# Reading a minibinder's interface, mutation by mutation

A methionine juts from a helix of our target, its greasy side chain met by both the first and last helices of an 80-residue minibinder. The target is the cellobiose-specific IIA component of a phosphotransferase system (PTS) from Bacillota, or possibly one domain of it.

Target sequence: MEEMELICFQIISSVGEAKSCYVKAMEAARNRNFELAEKLISQGDDLCLEGHKIHGKLIQKEASGERVDMNLLLVHSEDQLVGAEIVKIMVLEILQVYQQLDDK

Starting binder: SLKERVEKLIEIVEKLIEAAKYAENKNGYQEEVDEALEEILKKFGEEEEEEDYAGSPFEENAGTFEIIREELKSLLEELQ

That methionine is M90. Nearby, binder helices 1 and 3 also cover the target's I86, V87, I94 and V97. Helix 2 lies against the target's F9, L72 and H76, and the following loop passes its K19 and S20.

All structures and binding outcomes here come from computer prediction, with nothing measured at the bench. A script picks the mutations, always in the binder, and each variant is built on and compared with the best design so far.

## I68L + L79A

I68, in helix 3, rests on the target's M26, V87 and M90, while L79 only grazes target L101. Is this variant's binding stronger or weaker?

Neither: it is predicted to be about equal, so the starting design stays. L68 trades target V87 for V91 and I94, apparently one hydrophobic fit for another. A79 still grazes L101.

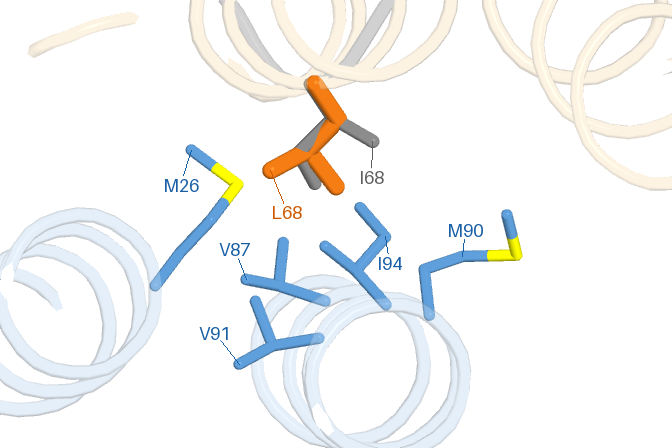
I68L beside target M26, V87, M90, V91 and I94, with the old side chain gray, the new one orange and target residues blue. Here and below, any dashes link polar atoms that lie close in one sampled model; only those that persist from model to model count as bonds in the text.

## F44L + E60S

F44, in helix 2, leans on target L6, and the loop's E60 brushes target K19. How do these mutations alter recognition?

Predicted recognition improves, and both carry forward into a new best design so far. L44 settles against target M1 and F9, while binder L37 gains target F9 and I12. S60 remains marginal. The smaller leucine may let helix 2 seat more snugly, though neither mutation is tested alone.

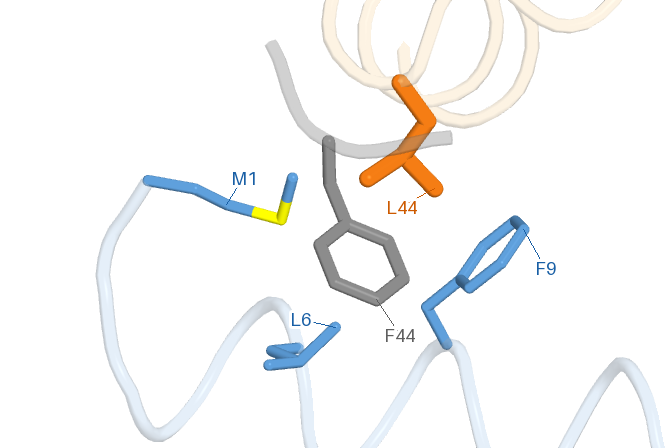
F44L with target M1, L6 and F9.

## A54L + E78K

The loop's A54 nestles against target S20, V23 and K24. E78, in helix 3, forms a salt bridge with target R32. What happens to binding with this pair?

It is roughly unchanged in the model, and neither is kept. L54 has no lasting contact, and K78 loses the bridge. A new hydrogen bond from binder S56 to target S20 may compensate.

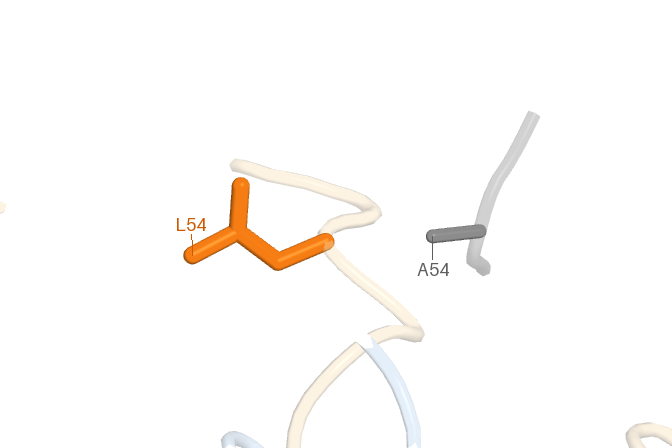
A54L, with the old binder overlaid on the new pose and no target residue near enough to draw.

## Y53F + E71R

Y53 lies on target V23 and E27. E71, in helix 3, touches target M26, pairs with R30 and hydrogen-bonds to Y98. Stronger or weaker?

About equal, by prediction, so we keep neither. F53 loses steady contact. R71 sits near the like-charged R30 but forms a salt bridge with target E27. With both charges on offer, this patch seems to accept either partner.

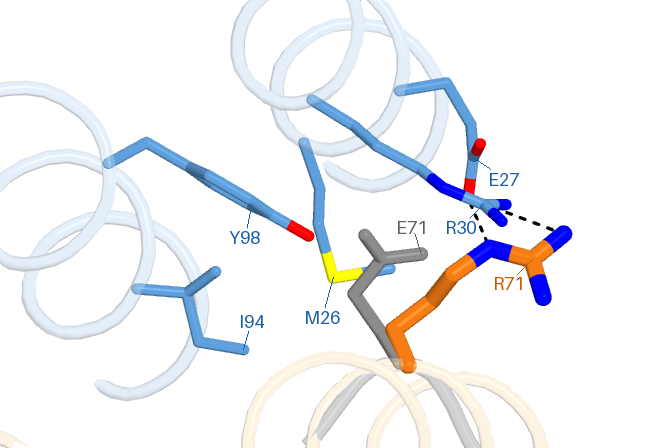
E71R among target M26, E27, R30, I94 and Y98.

## I40Y + G55N + I67F

I40, in helix 2, covers target M1, E5 and F9. G55 skims target S20, and I67 skims V23 and M26. How does recognition respond?

It is predicted to worsen, and the variant is dropped. N55 makes a backbone hydrogen bond to S20, and F67 rests on V23 and M26. But Y40 loses E5, binder L44 loses M1 and F9, and binder L37 loses target L73. The bulky tyrosine may be unseating helix 2.

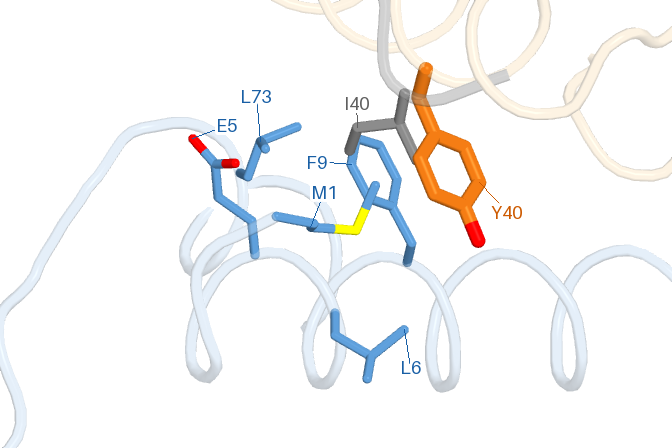
I40Y with target M1, E5, L6, F9 and L73.

## R5F + V13A + P57Q

In helix 1, R5 pairs with target E93 and hydrogen-bonds to Q96 and Q100, while V13 touches M90. The loop's P57 sits on target G16 and E17. What happens to binding?

The prediction hardly moves, and nothing carries forward. F5 replaces the polar links with packing on E93 and V97. A13 barely reaches M90, but binder I12 steps in, and Q57 adds hydrogen bonds to target S13. Gains plausibly offset losses.

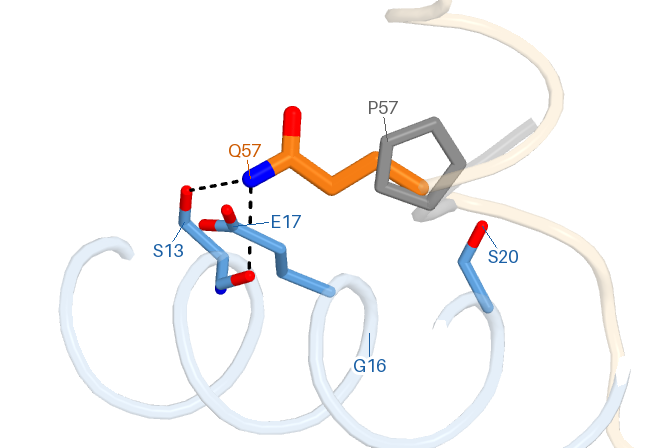
P57Q near target S13, G16, E17 and S20.

## E59H + I68D

E59 makes a backbone hydrogen bond to target K19, and I68 occupies the patch formed by M26, V87 and M90. Does binding come out stronger or weaker?

Far weaker, the model predicts, and the variant is discarded. No reliable pose emerges, so there are no new contacts to read. Burying aspartate's charge among hydrophobic side chains is the likely cost, although H59 may contribute.

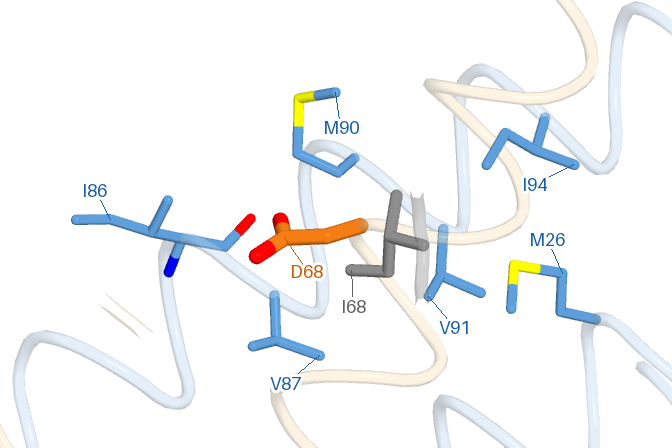
I68D overlaid on the earlier design's pose, with target M26, I86, V87, M90, V91 and I94.

## I12E + E31D + E50I

Binder I12 only brushes M90, while E31 and E50 have no regular partner on the target. How do these mutations affect recognition?

Computed recognition is essentially unchanged, and none is retained. The new residues make no steady contact either, which probably explains why even an added charge is tolerated.

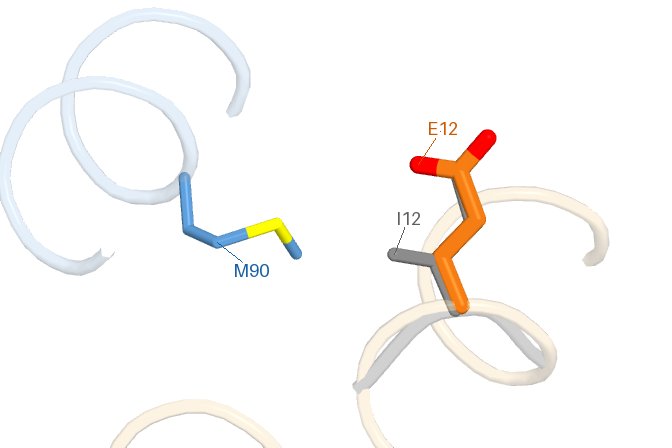
I12E beside target M90.

## I40N + N61S + I68V

I40 covers target M1, E5 and F9, and I68 meets M26, V87 and M90. N61, in helix 3, hydrogen-bonds to target K19, Q80 and the backbone of D79. What becomes of binding?

It is predicted to weaken, so the variant is set aside. N40 hydrogen-bonds to E5 but loses M1, S61 keeps only Q80, and V68 loses V87 without gaining a replacement. Thinner contact across these patches may add up, with no single culprit identifiable.

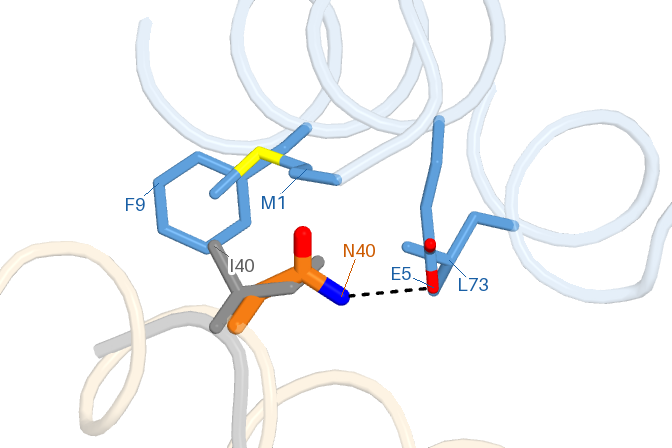
I40N with target M1, E5, F9 and L73.

## I40V + A54M + L75M

I40 sits on target M1, E5 and F9, A54 on S20, V23 and K24, and helix 3's L75 on V97 and Y98. Which word fits, stronger or weaker?

Neither, as modelled, and the best design so far stands. V40 and M75 keep the same partners, suggesting that similar hydrophobic residues can substitute here. M54, like leucine before it, makes no lasting contact.

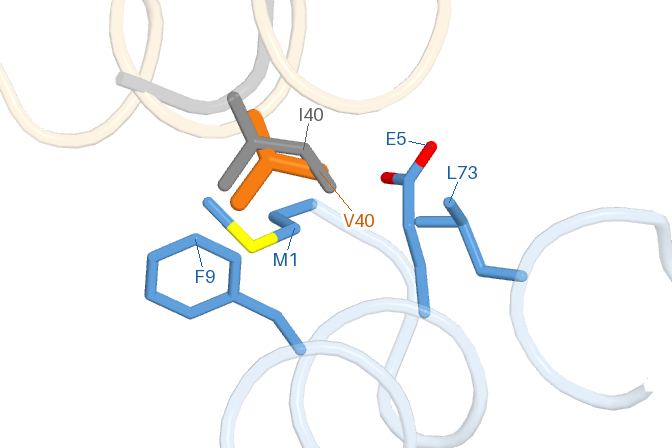
I40V with target M1, E5, F9 and L73.

## Y53F + N61L + L75I

Y53 touches target V23 and E27, N61 bonds to K19, D79 and Q80, and L75 covers V97 and Y98. How does recognition change?

It is predicted to stay level, and these mutations are left behind. F53 again loses contact, while I75 keeps its partners. L61 gives up the hydrogen bonds but lies against target Q80 and G83, so packing can apparently stand in for them.

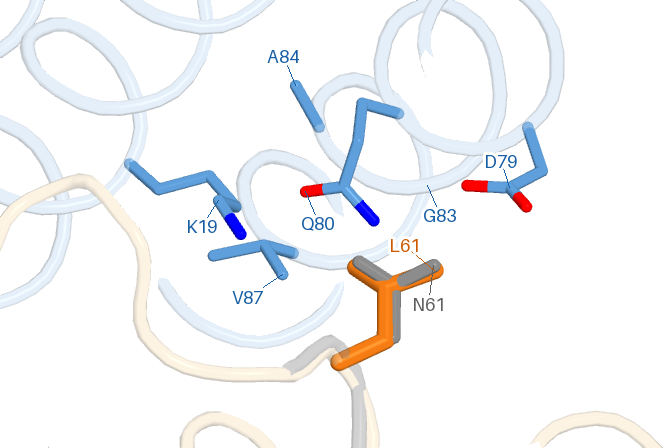
N61L among target K19, D79, Q80, G83, A84 and V87.

## I40M + A54I + E71Y

I40 contacts target M1, E5 and F9, and A54 contacts S20, V23 and K24. E71 links to R30 and Y98 beside M26. What do these swaps do to binding?

Very little, according to the model, so none is adopted. M40 keeps E5 and F9, while I54 loses contact. Y71 spreads over target M26, E27, R30 and Y98 and hydrogen-bonds to E27, perhaps making up for the lost salt bridge.

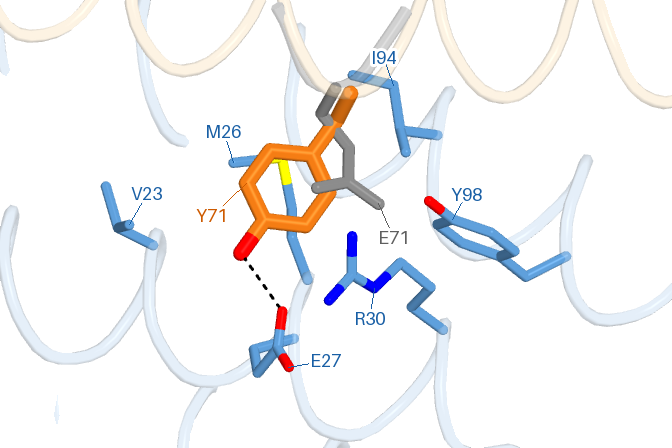
E71Y with target V23, M26, E27, R30, I94 and Y98.

## Y29Q + I40Y + F65V

Y29, in helix 2, lies across target L72, V75 and H76, hydrogen-bonding to D79 and the H76 backbone. I40 covers M1, E5 and F9, and helix 3's F65 covers I86 and V87. Is the result stronger or weaker?

Predicted binding is much weaker, and the variant is dropped. Q29 keeps only target L72, V65 makes no steady contact, and Y40 again coincides with binder L44 losing M1 and F9. Removing both aromatic rings probably compounds the crowding at position 40.

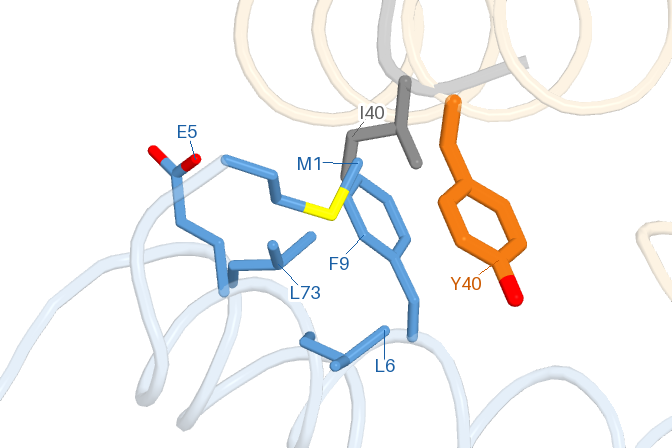
I40Y with target M1, E5, L6, F9 and L73.

## Y29R + L37F + L75F

Y29 packs and hydrogen-bonds around target H76. L37 touches target F9, I12 and L73, and L75 touches V97 and Y98. How does recognition fare?

It worsens sharply in the prediction, so none of these stays. R29 barely reaches target L72, F37 loses L73, and F75 adds L101. Losing Y29 is the leading suspect, since this variant and the last share that loss, though it is never isolated.

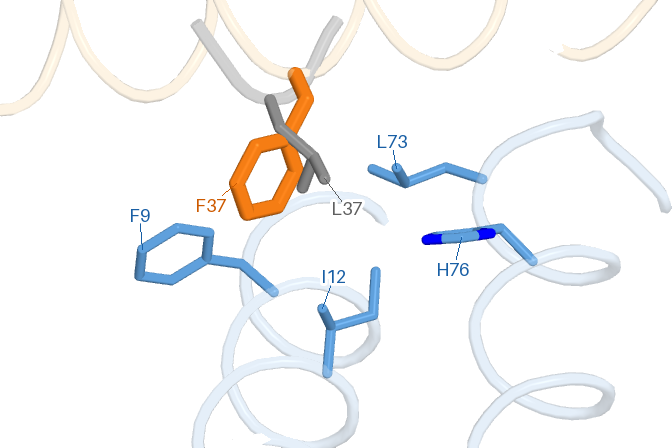
L37F among target F9, I12, L73 and H76.

## S56M + S74D + Q80N

The loop's S56 grazes target S20, while the binder's S74 and Q80 make no regular contact. What happens to binding here?

It is expected to remain about the same, and the variant is not kept. M56 reaches target S20 and V23, while D74 and N80 stay uninvolved. The contacts don't explain why the extra packing brings no gain.

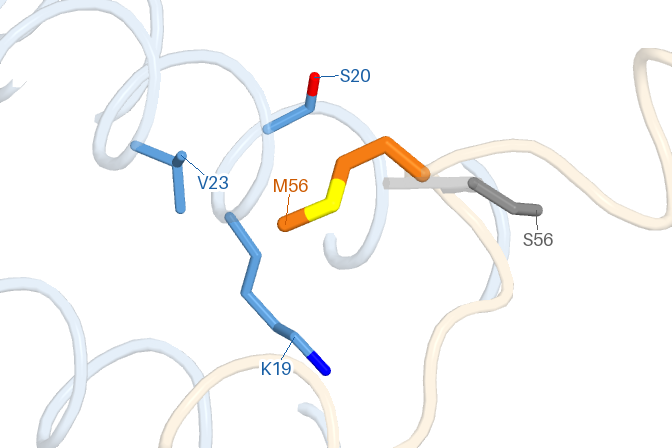
S56M near target K19, S20 and V23.

## E32K + E51D + I68L

E32, in helix 2, brushes target L72, and the loop's E51 has no steady partner. I68 rests on M26, V87 and M90. Is binding stronger or weaker?

Stronger, the model predicts, and all three carry forward into a new best design so far. D51 forms a salt bridge with target K24, L68 trades V87 for I94, and K32 stays peripheral. Since I68L brought no gain alongside L79A, the new bridge is an appealing explanation, but the credit belongs to the combination.

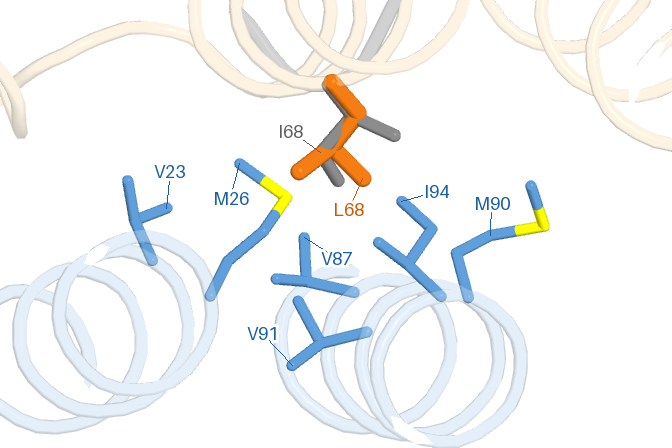
I68L with target V23, M26, V87, M90, V91 and I94.

## G55S + F58L + L75D

G55 skims target S20, the loop's F58 covers target F9, I12 and S13, and L75 sits on V97 and Y98. How do these mutations alter recognition?

Modelled recognition worsens, and the variant is discarded. S55 has no steady contact, and L58 retains only F9. D75 pairs with target R30 and hydrogen-bonds to Y98 but leaves V97, while binder L16 loses M90. The new polar links apparently cannot repay the lost hydrophobic cover.

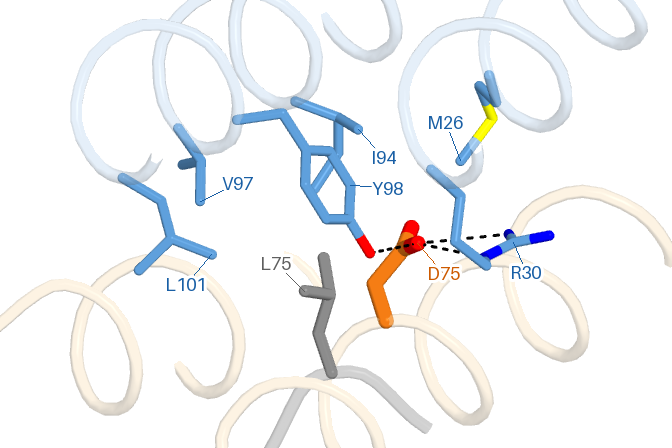
L75D among target M26, R30, I94, V97, Y98 and L101.

## The best design overall

The best design carries E32K + F44L + E51D + E60S + I68L. It is predicted to bind better than the starting design, with a confidently modelled interface.

Final binder: SLKERVEKLIEIVEKLIEAAKYAENKNGYQEKVDEALEEILKKLGEEEEEDDYAGSPFESNAGTFEILREELKSLLEELQ

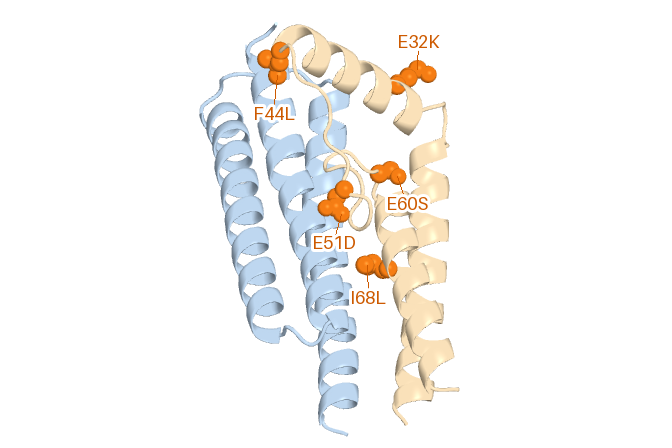
The final complex, with the target pale blue, the binder pale orange and the mutated side chains as orange spheres.

## What this target wants

The predictions favor hydrophobic cover over the target's M90, I86, V87, I94 and V97, supplied by binder residues including L9, L16, F65, L68 and L75. Leucine or isoleucine suits position 68, and medium-sized nonpolar side chains suit 75. Aspartate at either appears only in variants predicted to be weaker.

Around target F9, the models favor aliphatic residues at binder positions 37, 40 and 44, with the ring of F58 alongside. Tyrosine at 40 looks too bulky. Near target H76, they favor keeping binder Y29, which both packs and hydrogen-bonds.

The polar contacts appear more negotiable: binder positions 5, 61 and 71 accept quite different chemistry when new contacts replace the old. An aspartate at 51, facing target K24, belongs to the best predicted combination. Above all, the predictions argue against burying charge, crowding helix 2 or stripping away the aromatic rings at 29, 58 and 65.